# A nanobody against a Bacillus 3D domain protein

The target is a 3D domain-containing protein from the Bacillus cereus group, and the sequence used here may be just one domain of it.

Target sequence: SAVKGNSGYKYDAQNFNIIDGTTDGWLKVQTWEGDKWLNMNEENESVEFYVESTAYSVEKSSPSERITAAGIDIGKNPNIKLIAVDPKVIPLRTKVYVDGYGEAIAGDTGGAIKGKKIDVLFPTDKEARQWGRKTVKIRILK

The site is mostly loops. It includes target residues S64 to G71, which run from a helix into a loop, the stretch from D86 to L92, and the glycine-rich segment from D108 to K114. The binder is a 114-residue nanobody whose three variable loops, CDR1 to CDR3, sit on a supporting framework.

Starting binder: QVQLVETGGGLVQPGGSLRLSCTASGFTFSLYGMTWYRQAPGKQRELVAVIDNAGEVTNYTDSVRGRFTISRDNTKNMVYLQMNSLKPEDTAVYYCNVKNFDSWGQGTQVTVSS

Residues are numbered sequentially along each chain, not by an antibody scheme. All structures here are computed, and every effect on binding is an estimate that no experiment has tested. Each design makes substitutions in the template, meaning the best binder so far, and is compared with it.

## The CDRs across the target's loops

Design 1 changes V to Y at position 50 in CDR2, where the valine rests against target I67, A69 and G71. This is likely a poorer binder than the template. The model cannot place it reliably on the target, perhaps because an aromatic ring needs more room than this shallow surface offers.

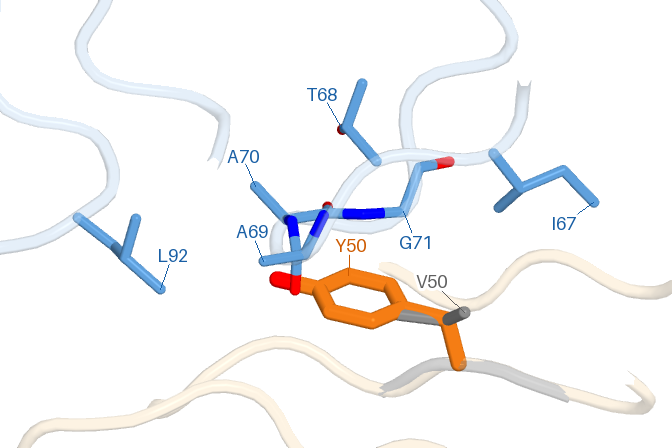
V to Y at position 50, overlaid on the template's pose near target I67, A69 and G71, with the old side chain gray, the new one orange and target residues blue. Here and below, any dashes link polar atoms that lie close in one sampled model; a bond that most other predictions lack is treated as absent in the text.

Design 2 combines G to R at position 33 with N to S at position 100. Binder G33 grazes target A69 and L92, while N100 hydrogen-bonds to the backbone of target T109 and lies against G110. Under these substitutions, predicted binding is worse, and no dependable pose emerges. Arginine may crowd a spot that held no side chain, but the two effects cannot be separated.

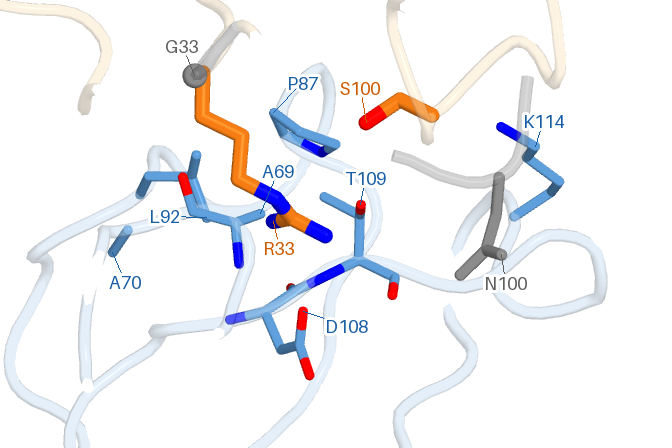
G to R at position 33 and N to S at position 100, overlaid on the template's pose near target A69, L92 and T109.

Design 3 changes K to L at position 99 in CDR3. The lysine forms a salt bridge with target D108, hydrogen-bonds to the backbone of E65 and I67, and touches A69, while its own backbone bonds to T109. With leucine in place, binding is expected to be weaker than for the template. The pose is uncertain, plausibly because leucine offers neither a charge nor a side-chain hydrogen bond.

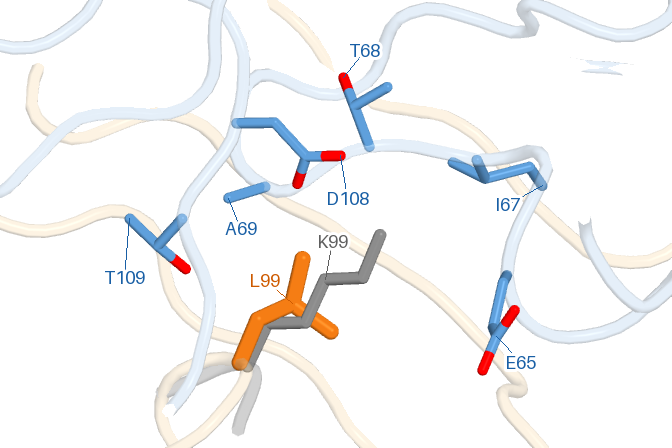
K to L at position 99, overlaid on the template's pose near target E65, I67 and D108.

Design 4 changes Y to W at position 32 in CDR1, where the tyrosine leans on target P87. The result is likely a poorer binder, with no well-defined placement. Aromatic rings often pair well with proline, but the larger indole may not fit here.

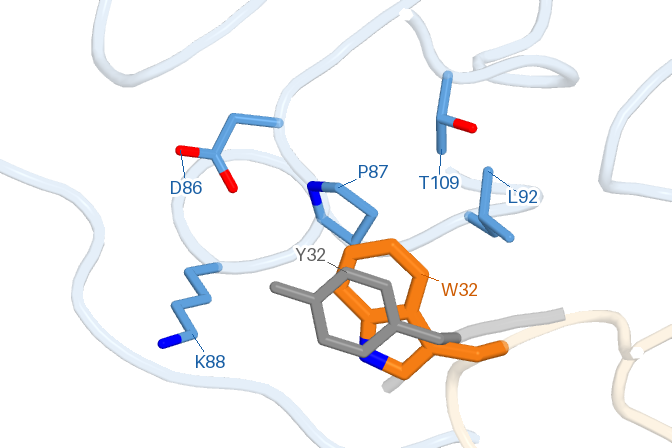
Y to W at position 32, beside target D86, P87 and K88.

Design 5 changes I to F at position 51, a residue that only brushes target A69. Under this substitution, modelled binding is worse and the pose is unresolved. So slight a contact does not explain the loss, though a bulkier residue might disturb CDR2 from within.

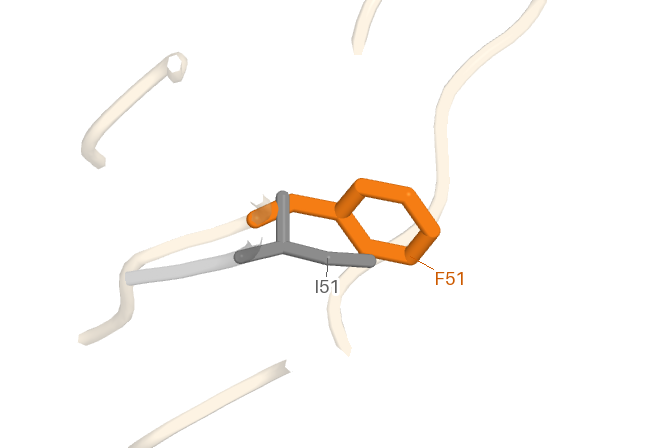
I to F at position 51, with no target residue near enough to be drawn.

Design 6 pairs V to W at position 57 with N to S at position 59. Both original residues touch target G71, and N59 also hydrogen-bonds to its backbone and contacts I67. With the pair in place, predicted binding is weaker than for the template, and no trustworthy pose is found. Added bulk at 57, shorter reach at 59, or both could be responsible.

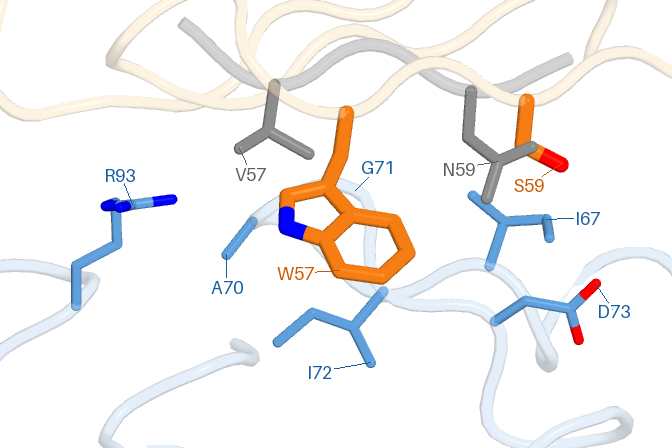
V to W at position 57 and N to S at position 59, near target I67, G71 and D73.

Design 7 changes D to Q at position 52, where the aspartate sits against target A70. This is likely a poorer binder than the template, and its position on the target is unclear. Glutamine is longer and uncharged, and either difference might matter.

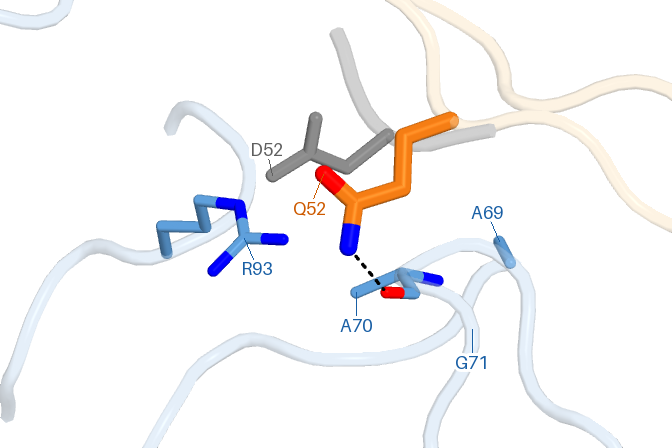
D to Q at position 52, near target A69, A70 and R93.

Design 8 changes V to L at position 50, again replacing the valine that meets target I67, A69 and G71. Under this substitution, computed binding is worse, with no convincing pose. Since tyrosine also fares poorly, the position seems to need valine's compact shape as well as a hydrophobic surface.

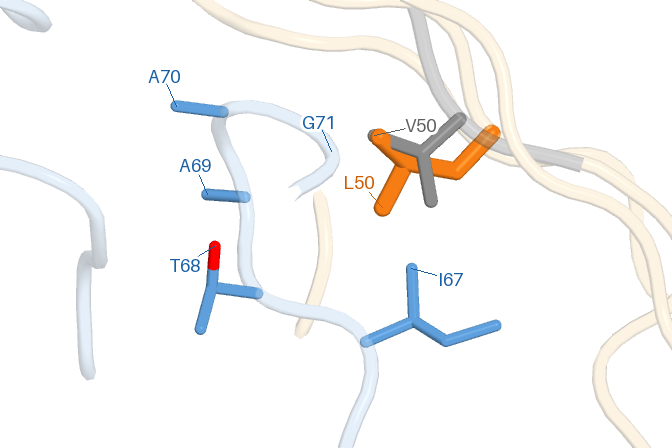
V to L at position 50, facing target I67, A69 and G71.

## CDR3 and the glycine-rich segment

Design 9 changes N to L at position 100, replacing the asparagine that bonds to the backbone of target T109 and touches G110. With leucine in place, binding is predicted to be weaker than for the template. The model settles on no reliable pose. A branched hydrocarbon may be awkward against this exposed stretch of backbone.

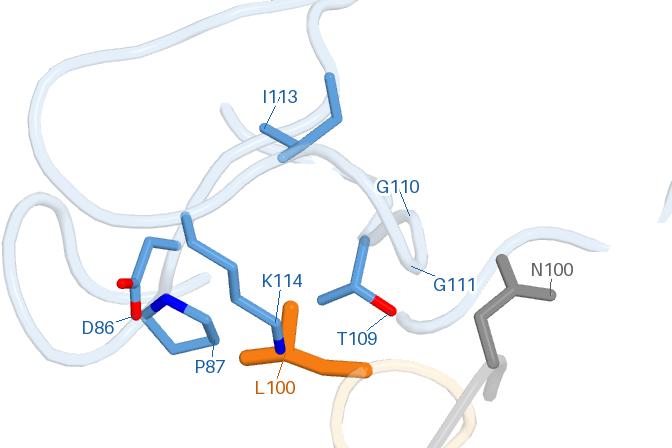
N to L at position 100, overlaid on the template's pose near target T109, G110 and G111.

Design 10 changes N to G at position 100, removing the side chain that meets target T109 and G110. This is likely a far better binder, and it becomes the template. The glycine only skims target G110 and G111, but contacts appear elsewhere: binder L31 meets target K88, binder N53 meets target L92, and binder D62 forms a salt bridge with target K76. Losing the side chain, or gaining glycine's flexibility, probably lets the whole binder seat more closely. That benefit can evidently outweigh a hydrogen bond.

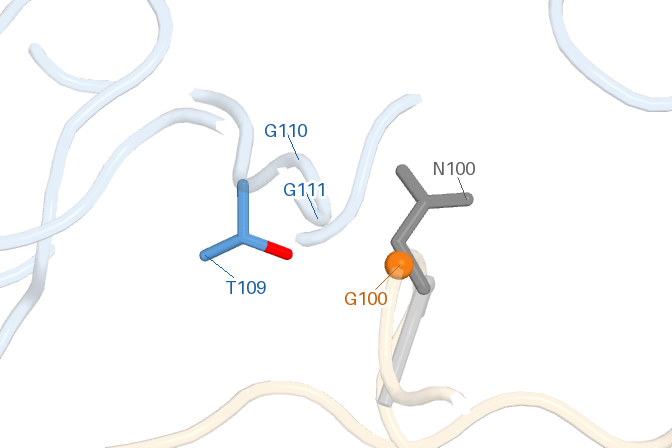
N to G at position 100, beside target T109, G110 and G111.

## The CDR1 edge and the CDR2 face

Design 11 changes S to R at position 30, where the serine makes no lasting contact with the target. Under this substitution, predicted binding is essentially unaffected, so the template stays. The arginine does form a salt bridge with target D20. At an exposed edge, such a pair may barely repay the cost of displacing water and restraining a long side chain.

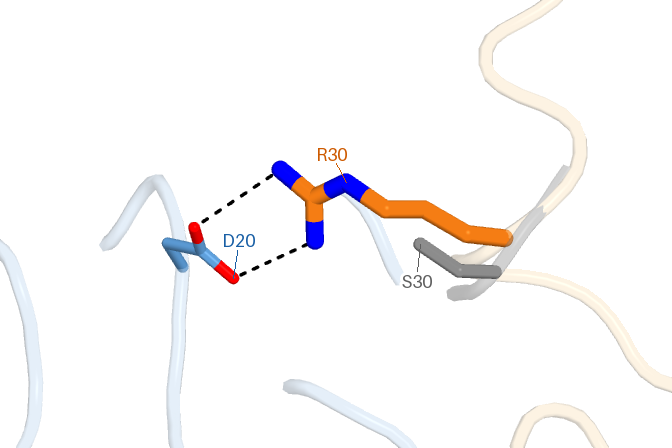
S to R at position 30, with target D20.

Design 12 combines V to K at position 50 with I to L at position 51. The valine covers target I67, A69 and G71, and the isoleucine lightly touches A69. With both in place, binding is expected to be far weaker than for the template, and no credible pose remains. A long, charged residue on a nonpolar patch is a plausible cause, although the change at 51 may contribute.

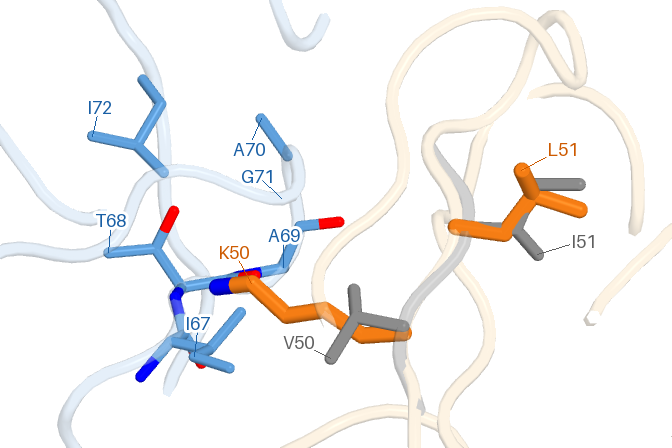
V to K at position 50 and I to L at position 51, overlaid on the template's pose near target I67, A69 and G71.

Design 13 joins S to R at position 30 with L to I at position 31. The serine has no stable partner, and the leucine lies against target K88. This is likely a better binder, and it becomes the template with both substitutions. Binder R30 pairs with target D20, while I31 touches both P87 and K88. Arginine alone made no clear difference, so the gain may come from isoleucine or from the combination.

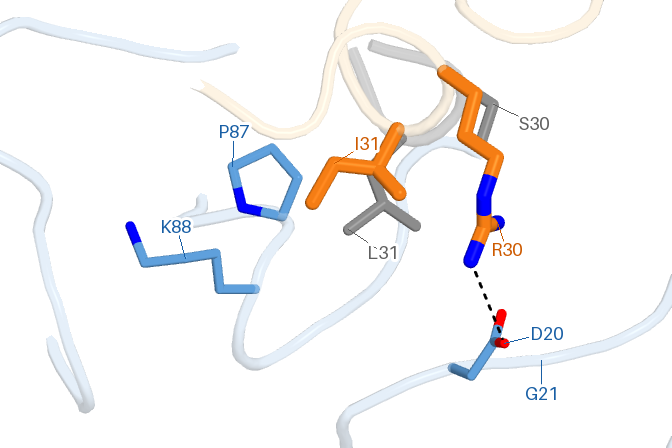
S to R at position 30 and L to I at position 31, near target D20, P87 and K88.

## CDR3 and its neighbours

Design 14 changes K to L at position 99, now in a template with G100. Here the lysine contacts target E65 and D108, forms a salt bridge with D108, and hydrogen-bonds to the backbone of E65 and I67. Its own backbone bonds to T109. Under this substitution, modelled binding is far worse, and the binder cannot be placed with confidence. The same direction in different templates suggests that the lysine's charged tip is an anchor.

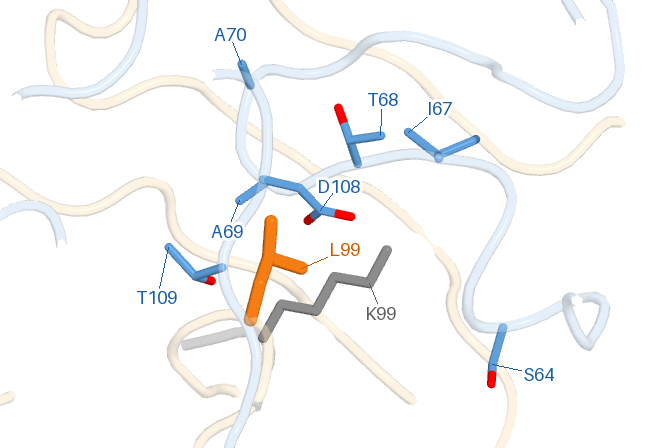
K to L at position 99, overlaid on the template's pose near target I67, D108 and T109.

Design 15 changes F to Y at position 101, where the phenylalanine makes only glancing contact with target K114. With tyrosine in place, predicted binding is stronger, and this design becomes the template. The ring lies against target G110, G111 and K114, and binder G100 gains a backbone-to-backbone hydrogen bond with G111. Binder K99 gains contact with target T68 and A69 but loses its bond to E65, and binder V50 no longer touches target G71. The hydroxyl may suit this polar surroundings better than a bare ring edge, helping CDR3 settle along the loop.

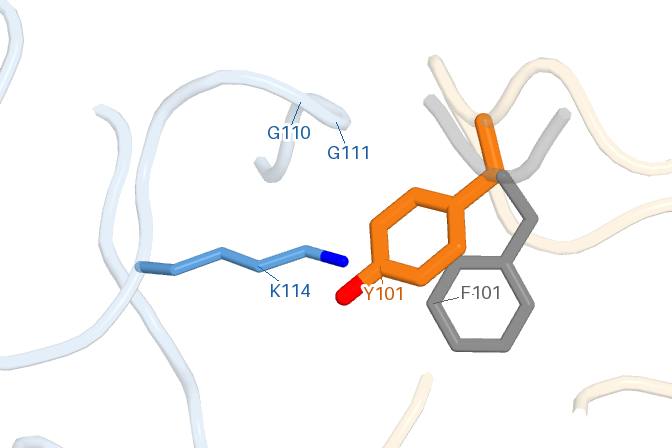
F to Y at position 101, beside target G110, G111 and K114.

Design 16 combines N to L at position 53 with K to T at position 99. The asparagine touches target L92. The lysine pairs with target D108, contacts T68 and A69, and hydrogen-bonds to I67 and, through its own backbone, T109. This is likely a far poorer binder than the template. The pose shifts, neither new residue keeps a consistent contact, and binder D52 leaves target A70. Losing the lysine would fit the earlier results, but a contribution from position 53 cannot be excluded.

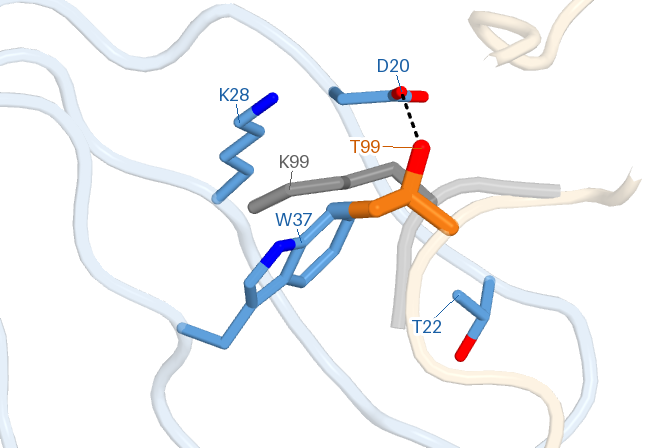
K to T at position 99, with the template overlaid on this design's pose, near target D20, T22, K28 and W37.

## The flanks of the interface

Design 17 changes N to S at position 59. The asparagine touches target I67 and G71 and hydrogen-bonds to the G71 backbone. Under this substitution, computed binding is far worse. Serine keeps the contact with I67 but loses G71 altogether, probably because it is too short to reach. Unlike design 6, this design isolates the effect of position 59.

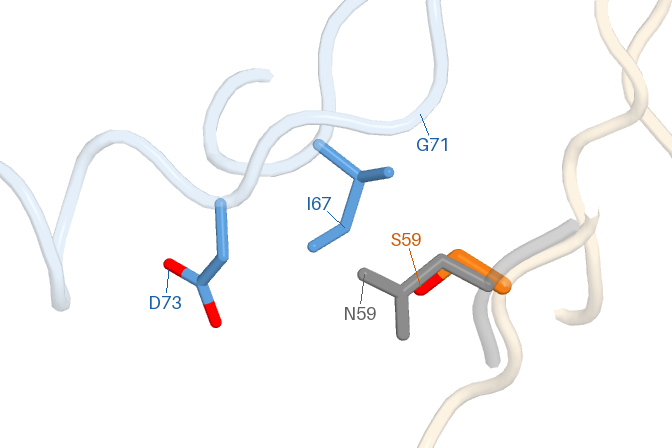
N to S at position 59, near target I67, G71 and D73.

Design 18 changes I to L at position 31, where the isoleucine rests on target P87 and K88. With leucine restored, predicted binding is about the same as for the template, which is kept. Leucine touches the same residues, so either shape seems to serve in this setting. The gain in design 13 therefore cannot simply be credited to isoleucine.

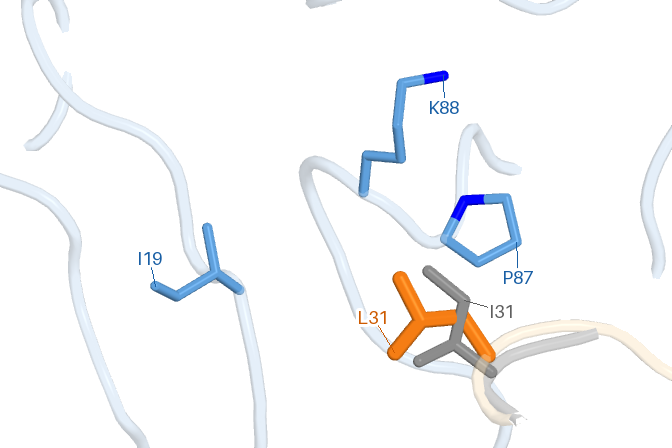
I to L at position 31, near target I19, P87 and K88.

## What this target wants from a binder

The best design overall is design 15, which carries R30, I31, G100 and Y101. It is predicted to bind far better than the starting nanobody, and its interface is modelled with confidence.

Final binder: QVQLVETGGGLVQPGGSLRLSCTASGFTFRIYGMTWYRQAPGKQRELVAVIDNAGEVTNYTDSVRGRFTISRDNTKNMVYLQMNSLKPEDTAVYYCNVKGYDSWGQGTQVTVSS

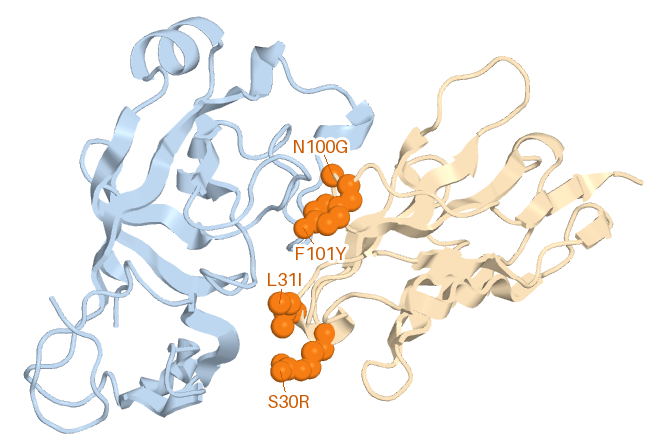
The final complex, with the target pale blue, the binder pale orange and the side chains that differ from the start shown as orange spheres.

The predictions favor a CDR3 that follows the target's backbone closely. Position 99 wants lysine, which reaches target D108 and the I67 backbone. Position 100 does best with glycine, and position 101 with a tyrosine lying along target G110, G111 and K114.

Opposite target I67 to G71, the predictions favor compact valine at binder position 50, aspartate at 52 and an asparagine at 59 that reaches the G71 backbone. Framework L47 also contacts target S64 and I67, and binder N53 meets target L92, though neither is varied on its own. In CDR1, tyrosine at 32 is preferred to tryptophan against target P87, while 31 accepts isoleucine or leucine. Arginine at 30 reaches target D20 but brings no clear predicted gain alone.

The models argue against enlarging positions 32, 50, 51 or 52, placing leucine at 100, shortening 59, or giving up the lysine at 99. This site appears to reward close fit and well-placed polar groups more than added hydrophobic bulk.